# Minibinder substitutions against a membrane-bound lysozyme inhibitor

The surface covered by this binder was a stretch of β-sheet with exposed hydrophobic side chains, bordered by loops rich in glycine and serine. It belonged to the membrane-bound lysozyme inhibitor of c-type lysozyme from Rhizobiaceae.

Target sequence: MSRTKNGMPALAGAVFLMSLTPAFAEDKTGVIYRCDDGKGVTASFLTASNEVLLTTDGQSFRLPQGLSGSGARYTDGSVLFWIKGNDAQLEAPGRSTSCHVQ

Starting binder, 79 residues: SFEELVKEILRRVEKFRPSPELKKKADRILKKLRRLKRRGDDSPEVEKNLREIISILKNGKNPKATLVQVNNEVDYLLQ

Predicted structure:
């Protein structure tokens, strides 16, 4: 008897279930900060994804939240926005400033 | 005590409901606080963090930023 094996484990049919969550952007109004470097920051906190969308100095950054035992820390590894109380620290290439909620 | 701190936070978060966005954020926090209360972890570190949350709620100037920070710190305690 030959050692012919049926290809039972070869699944060629890929059915991809795309989970569409309808409410990704629940918080659409931004929180306005005035920074010590003279520039403003608008922070839109995206509750469903735990991200912040920053608009500042004509640029936008979308930063995921990391866990922190103090405040709420958002970073993509290059830009950091860390809120604590009524203050926030903003770090980006060529920019390091403290910001204060309005 | 742990129970008193959690009750105080619940009371303060309940006040953040004047808009649909704030209500949604507050309701998420309330649900998480009930989970934290059921766990009953009253370690000194947890109580210190609960006192910090009360300070944020007492002194926060912007309700959205305040509730975002409170939510994140409660998530940290629930890890």
């Amino acid at each position: 008897m030959s050692r012919t094996k049926n290809g039972m484990p070869a699944l060629a049919g890929a059915v991809f279930l795309m989970s569409l969550t309808p409410a990704f952007a629940e918080d659409k109004t931004g929180v306005i900060y005035r920074c010590d470097d003279g520039k403003g920051v608008t922070a839109s906190f995206l509750t469903a994804s735990n991200e912040v969308l920053l608009t500042t100095d004509g640029q936008s950054f979308r930063l995921p939240q990391g866990l922190s035992g103090s405040g709420a820390r958002y970073t993509d590894g290059s830009v950091l926005f860390w809120i604590k109380g009524n203050d926030a620290q903003l770090e980006a290439p060529g920019r390091s400033t403290s910001c204060h909620v309005q | 005590s742990f129970e008193e701190l959690v009750k105080e936070i619940l009371r303060r978060v309940e006040k953040f409901r004047p808009s649909p966005e704030l209500k949604k954020k507050a309701d998420r926090i309330l649900k998480k606080l009930r989970r934290l209360k059921r766990r009953g972890d009253d370690s000194p570190e947890v109580e210190k963090n609960l006192r910090e949350i009360i300070s944020i709620l007492k002194n926060g100037k912007n309700p959205k930023a305040t509730l975002v920070q409170v939510n994140n710190e409660v998530d940290y305690l629930l890890q």

The binder laid helix 4 across this surface, supported by helix 2 and the loop after helix 3. Every structure and effect described here was computed, and none was measured. Each variant was built on and compared with the reference, meaning the best design up to that point.

## Arginine 28 to lysine, glutamate 73 to tyrosine

In the starting binder, Arg28 on helix 2 rested against target Thr47, and Glu73 on helix 4 hydrogen-bonded to the backbone of target Gly71. The variant was predicted to be strongly affinity-lowering. It could not be placed reliably on the target, so neither substitution could be singled out.

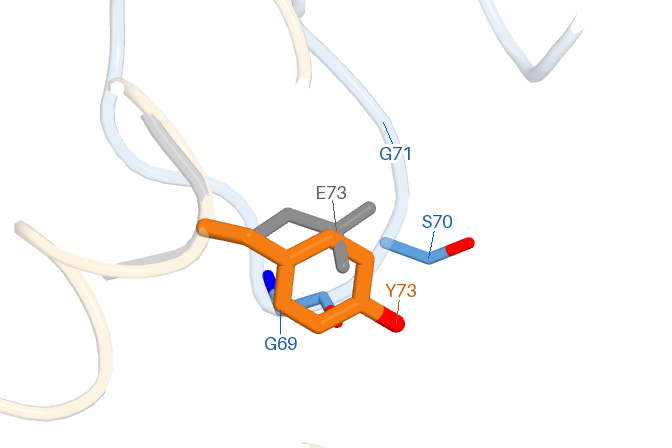
Glutamate 73 to tyrosine, overlaid on the earlier pose near target Gly69, Ser70 and Gly71, with the old side chain gray, the new one orange and target residues blue. Only one of the repeated predictions is pictured each time, with dashes for its possible hydrogen bonds; the description keeps to bonds found in a majority of the models.

## Lysine 25 to arginine

Binder Lys25, on helix 2, hydrogen-bonded to target Thr47. The predicted consequence of arginine here was strengthened binding, and this variant became the reference. Arg25 kept that bond and added one to the backbone of target Phe45, probably because its branched guanidinium group could reach two acceptors.

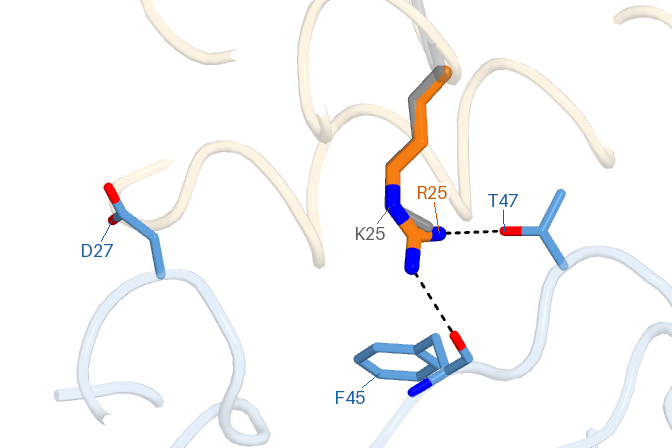
Lysine 25 to arginine, with target Asp27, Phe45 and Thr47.

## Serine 19 to threonine, valine 68 to lysine, glutamate 73 to lysine

Binder Ser19, in a loop, had no steady partner. On helix 4, Val68 sat against target Phe45 and Tyr74, and Glu73 against target Ser70 and Gly71. Compared with the reference, these substitutions produced much looser predicted binding. No dependable pose emerged, although burying a lysine charge against aromatic rings was a plausible cost.

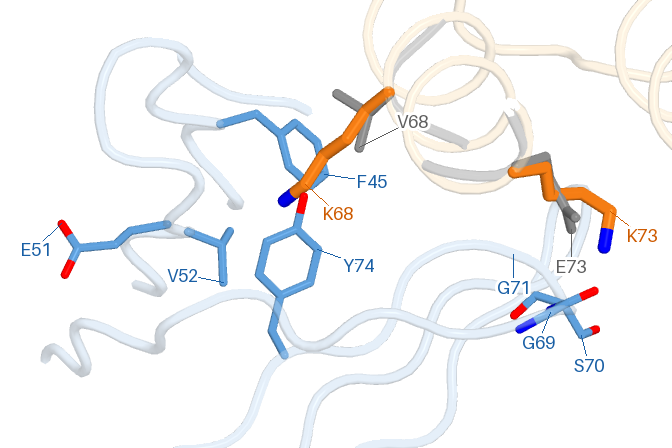
Valine 68 and glutamate 73 to lysine, overlaid on the earlier pose near target Phe45, Ser70, Gly71 and Tyr74.

## Arginine 25 to tyrosine, asparagine 72 to glutamine

Binder Arg25 bonded to target Phe45 and Thr47, while Asn72 on helix 4 bonded to target Gln65 and the Ser68 and Gly71 backbones. The pair was predicted to be affinity-enhancing, and both were carried forward. Tyr25 leaned on target Thr47, and the longer Gln72 reached the backbones of target Gly66 and Arg73. Either change could have supplied the gain.

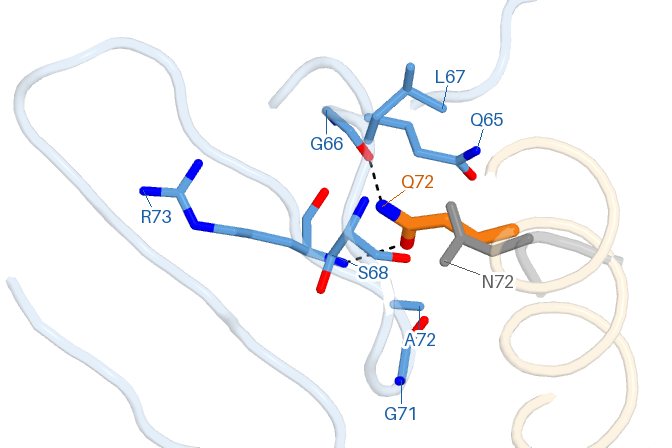
Asparagine 72 to glutamine, with target Gln65, Gly66, Ser68, Gly71 and Arg73.

## Serine 19 to aspartate

Binder Ser19 made no lasting contact with the target. The modelled consequence of aspartate was preserved binding, and the reference stayed. Asp19 also lay clear of the target, which probably made its charge unimportant.

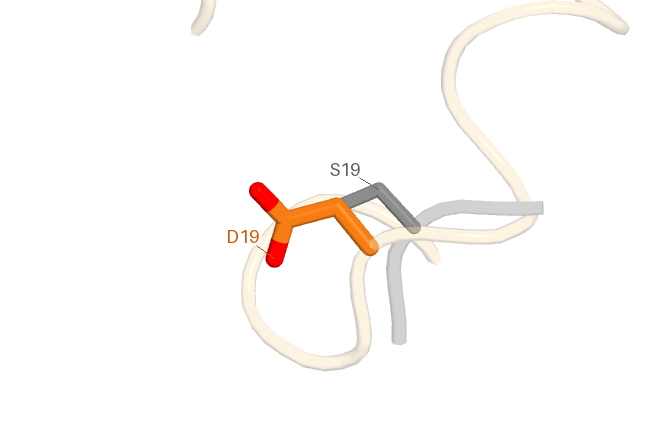
Serine 19 to aspartate, with no target residue near enough to draw.

## Asparagine 59 to leucine, lysine 61 to glycine

Binder Asn59, ending helix 3, and Lys61, in the following loop, both made backbone hydrogen bonds with target Asn86. Replacing them produced looser predicted binding than the reference. Leu59 settled against target Gly85, Gly61 only grazed target Asn86, and both bonds disappeared. Glycine's flexibility may have unsettled the turn, though it was not tested alone.

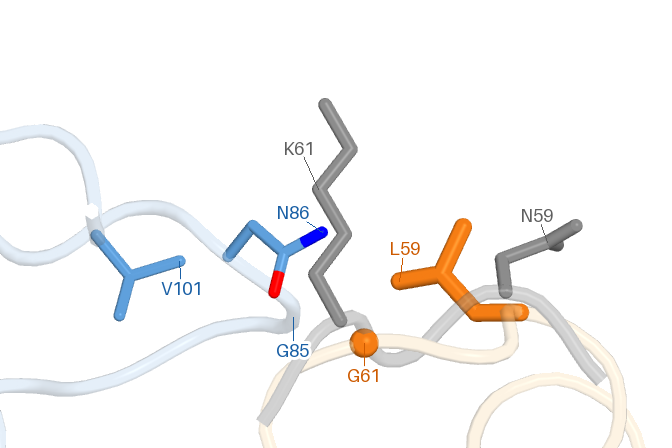
Asparagine 59 to leucine and lysine 61 to glycine, with target Gly85, Asn86 and Val101.

## Glutamine 72 to leucine

Binder Gln72 lay against target Gln65 and Ala72 and bonded to the target backbone at Gly66 and Arg73. The leucine variant was predicted to be strongly affinity-lowering. Leu72 kept the packing but could form neither bond, which suggested that the amide's hydrogen bonding mattered more than filling the space.

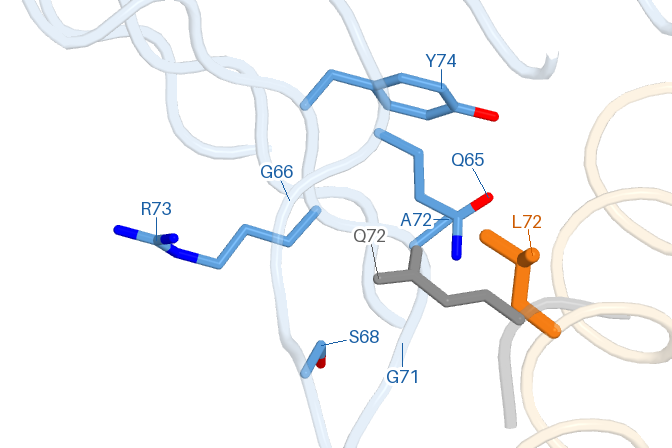
Glutamine 72 to leucine, with target Gln65, Gly66, Ala72 and Arg73.

## Isoleucine 56 to valine, lysine 64 to methionine

Binder Ile56 on helix 3 had no regular target contact, and Lys64 on helix 4 touched target Val31. The computed consequence was preserved binding, and the pair was not adopted. Met64 moved onto target Phe45 and Thr47. Binder Glu52 gained a bond to target Ser70 while binder Arg28 lost one to target Asn50, so gains and losses may have cancelled.

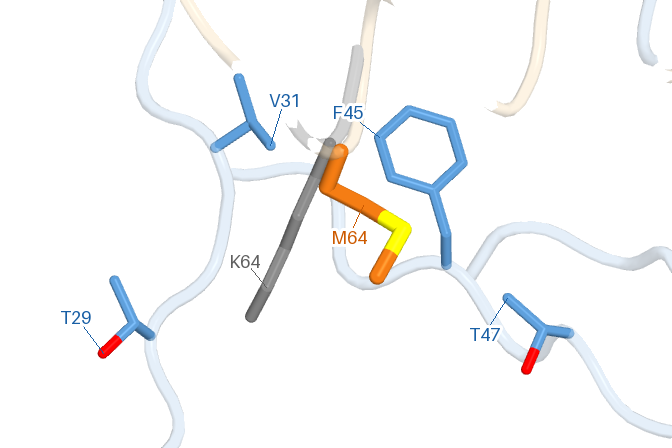
Lysine 64 to methionine, with target Thr29, Val31, Phe45 and Thr47.

## Tyrosine 76 to tryptophan, glutamine 79 to methionine

Near the binder's C-terminus, Tyr76 covered target Ser68 and Gly69, and Gln79 touched target Leu67. These substitutions produced far looser predicted binding than the reference. There was no trustworthy pose to inspect, so a poor fit of the larger ring against this loop remained a guess.

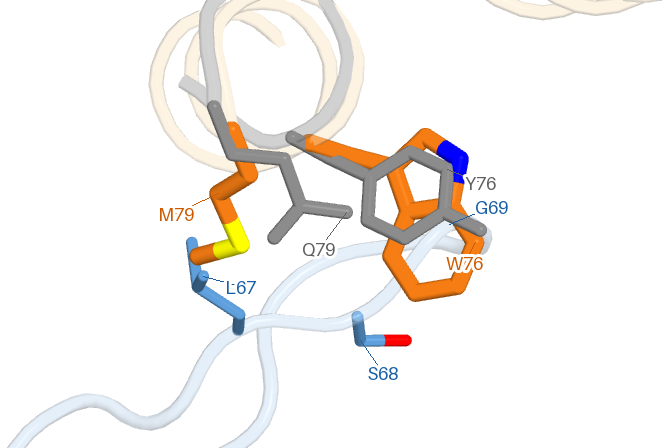
Tyrosine 76 to tryptophan and glutamine 79 to methionine, overlaid on the earlier pose near target Leu67, Ser68 and Gly69.

## Asparagine 62 to aspartate, glutamine 72 to methionine

Binder loop residue Asn62 contacted target Val31 and Val101, and Gln72 held its two bonds to the target backbone. The variant was predicted to be sharply affinity-lowering. Asp62 retained only target Val31, and Met72 packed without hydrogen bonding. As with leucine, the missing amide was a likely cause, though the new charge could have contributed.

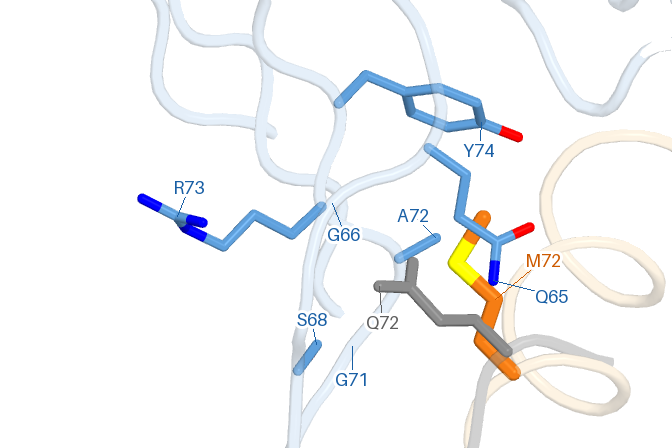
Glutamine 72 to methionine, with target Gln65, Gly66, Ala72 and Arg73.

## Asparagine 49 to glutamate, lysine 64 to leucine

Binder Asn49 on helix 3 brushed target Gly69, and Lys64 rested on target Val31. The predicted consequence was weakened binding. Glu49 remained peripheral, and Leu64 added contact with target Phe45. Binder Arg28 lost its bond to target Asn50, but that had also happened harmlessly with Met64, so the contacts did not explain the decline.

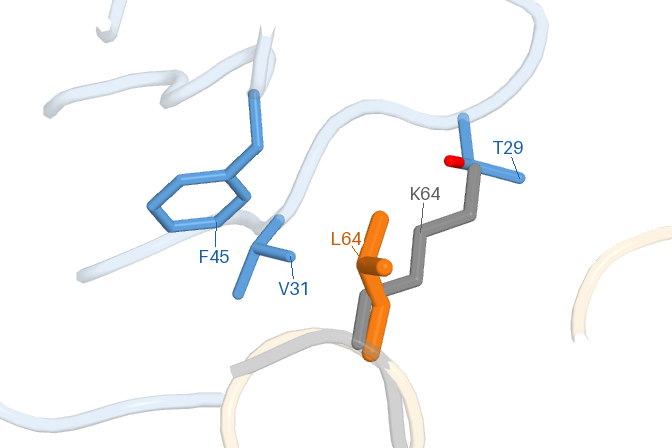
Lysine 64 to leucine, with target Thr29, Val31 and Phe45.

## Arginine 28 to phenylalanine, alanine 65 to isoleucine, glutamate 73 to valine

Binder Arg28 bonded to target Thr47 and Asn50, Ala65 on helix 4 skimmed target Val31, Tyr33 and Phe45, and Glu73 bonded to target Gly71. Together the substitutions produced looser modelled binding. Ile65 packed against target Val31, Phe45 and Val101, but Phe28 disengaged and Val73 made no hydrogen bond. The polar losses apparently outweighed the added packing.

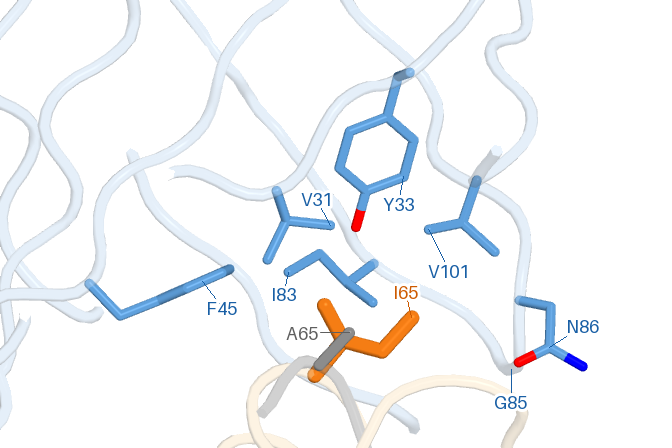
Alanine 65 to isoleucine, with target Val31, Tyr33, Phe45 and Val101.

## Tyrosine 25 to leucine, glutamine 72 to asparagine

Binder Tyr25 lay on target Thr47, and Gln72 bonded to target Gly66 and Arg73. This variant was predicted to be affinity-preserving, leaving the reference unchanged. Leu25 hardly reached target Thr47, while Asn72 regained its bonds to the backbones of target Ser68 and Gly71. Either amide seemed able to satisfy this loop.

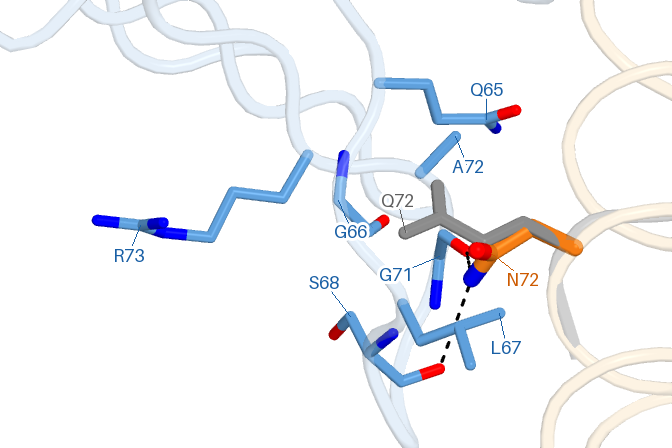
Glutamine 72 to asparagine, with target Gly66, Ser68, Gly71 and Arg73.

## Arginine 28 to tyrosine, glycine 60 to aspartate, tyrosine 76 to phenylalanine

Binder Arg28 engaged target Thr47 and Asn50, loop residue Gly60 grazed target Asn86, and Tyr76 covered target Ser68 and Gly69. The computed consequence was greatly weakened binding. Phe76 kept its packing and Asp60 stayed marginal, whereas Tyr28 lost hold of the target. Arginine's bonds were the most visible loss, but replacing a loop glycine may also have strained the binder.

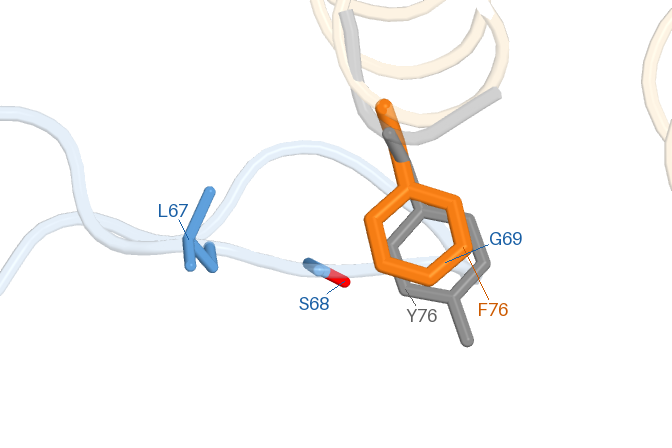
Tyrosine 76 to phenylalanine, with target Leu67, Ser68 and Gly69.

## Arginine 28 to lysine, valine 68 to leucine, aspartate 75 to alanine

Binder Arg28 bonded to target Thr47 and Asn50, Val68 sat on target Phe45, and Asp75 on helix 4 lightly touched target Gln65 and Leu67. Relative to the reference, the variant produced looser predicted binding. The binder took a different pose, with Leu68 on target Thr29, Val31 and Phe45, Ala75 near target Thr47 and Asn50, and Lys28 unengaged. Positive charge alone seemed unable to reproduce arginine's contacts.

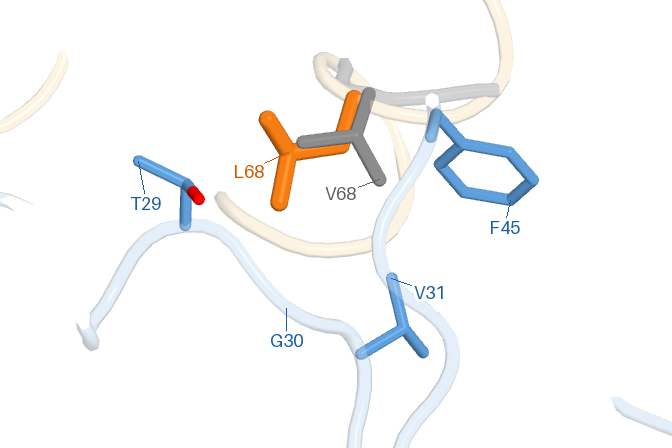
Valine 68 to leucine, with the old binder overlaid on the new pose near target Thr29, Val31 and Phe45.

## Tyrosine 25 to leucine, valine 68 to glutamine, tyrosine 76 to phenylalanine

Binder Tyr25 contacted target Thr47, Val68 met target Phe45, and Tyr76 lay over target Ser68 and Gly69. The combination was predicted to be severely affinity-lowering. The pose shifted: Gln68 bonded to target Thr47, which Leu25 scarcely reached, and Phe76 kept only target Gly69. Since Leu25 had been tolerated earlier, suspicion fell on the polar residue at 68 or the missing hydroxyl at 76.

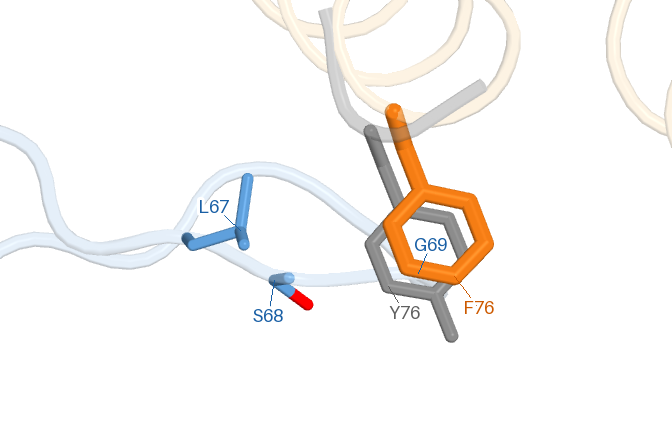
Tyrosine 76 to phenylalanine, beside target Leu67, Ser68 and Gly69.

## Lysine 64 to glutamine

Binder Lys64 lay against target Val31. The modelled consequence of glutamine was weakened binding. Gln64 switched to target Phe45 and bonded to its backbone, while binder Arg28 and Asn62 lost contacts. The Met64 variant had tolerated the same losses, perhaps because it gained more elsewhere.

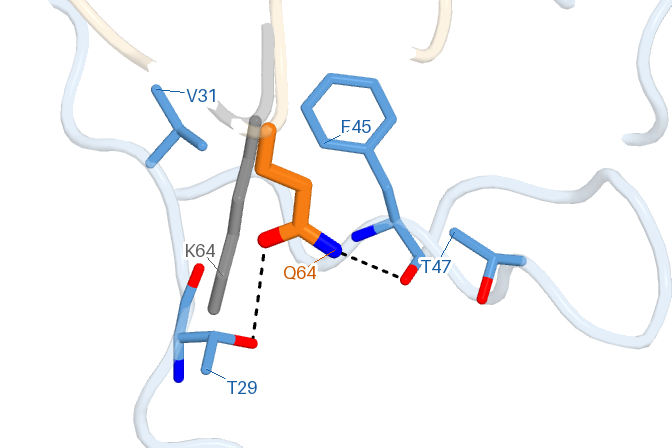
Lysine 64 to glutamine, with target Thr29, Val31, Phe45 and Thr47.

## Lysine 24 to tyrosine, arginine 28 to phenylalanine

On binder helix 2, Lys24 just reached target Thr47, while Arg28 bonded to that residue's backbone and to target Asn50. The two aromatic substitutions produced looser predicted binding than the reference. Tyr24 stayed marginal and Phe28 found no steady partner, again pointing to the loss of arginine's hydrogen bonds.

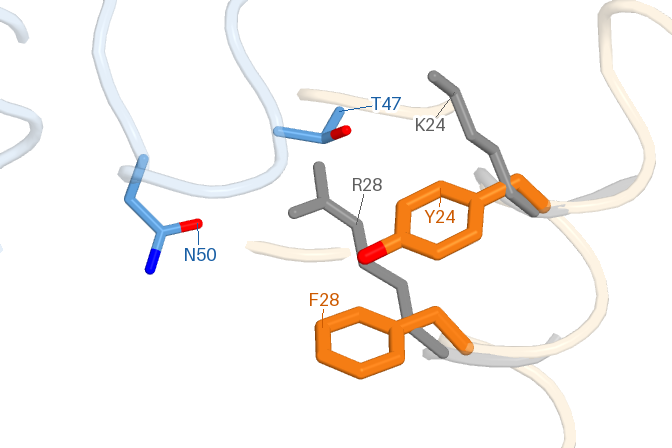
Lysine 24 to tyrosine and arginine 28 to phenylalanine, with target Thr47 and Asn50.

## Serine 19 to aspartate, isoleucine 56 to valine, asparagine 71 to tyrosine

Binder Ser19 and Ile56 lacked steady target contacts, and Asn71 on helix 4 skimmed target Asn50 and Gln65. The variant was predicted to be affinity-enhancing, and all three substitutions were kept. Asp19 and Val56 stayed off the interface, Tyr71 remained marginal, and binder Glu52 gained a bond to target Ser70. Tyr71 was the only change not already seen in a neutral variant, but it was never isolated, and its contacts did not explain the gain.

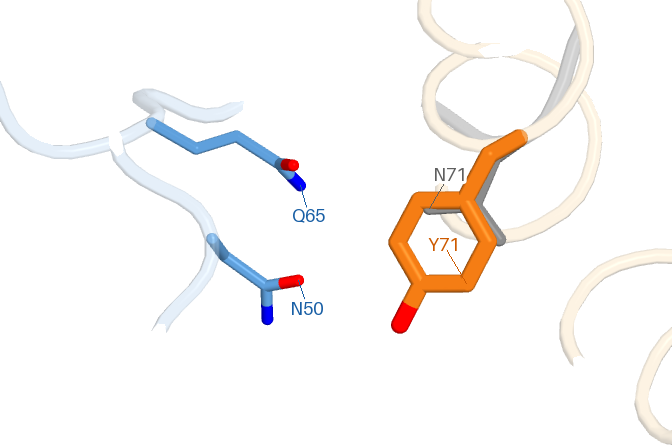
Asparagine 71 to tyrosine, with target Asn50 and Gln65.

## The resulting design

That last variant was the best overall, with a confidently modelled interface and far better predicted binding than the start. It carried serine 19 to aspartate, lysine 25 to tyrosine, isoleucine 56 to valine, asparagine 71 to tyrosine and asparagine 72 to glutamine.

Final sequence: SFEELVKEILRRVEKFRPDPELKKYADRILKKLRRLKRRGDDSPEVEKNLREIISVLKNGKNPKATLVQVYQEVDYLLQ

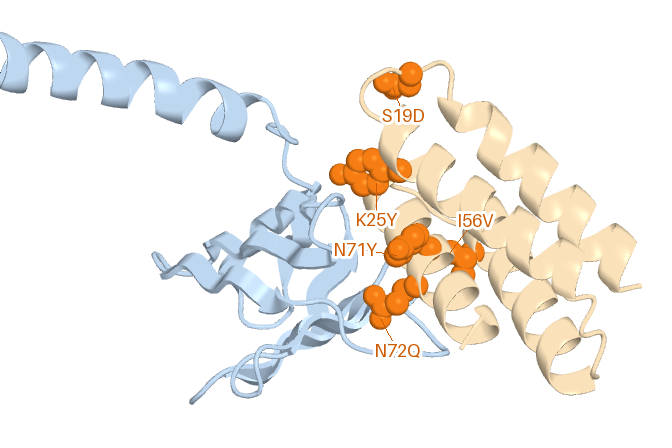
The final complex, with the target pale blue, the binder pale orange and side chains differing from the start as orange spheres.

## What this target wanted from a binder

The predictions most clearly favored an amide, glutamine or asparagine, at binder position 72, where it could hydrogen-bond to the exposed backbone of the target's glycine-rich loop. They also favored binder Arg28 for bonding to target Thr47 and Asn50, a compact hydrophobic Val68 on target Phe45, and binder Glu73 and Tyr76 along the target loop. Evidence for those four came only from combined substitutions.

Elsewhere in the binder, the predictions favored keeping Lys64 by target Val31 and leaving the turn at 59 to 61 bonded to target Asn86. Position 25 accepted varied side chains, and position 19 tolerated a negative charge.

The changes to avoid, according to the predictions, were hydrophobic replacements at 72, aromatics or lysine at 28, and charged or polar residues at 68. Added hydrophobic contact generally did not repay the loss of hydrogen bonds to the target's backbone.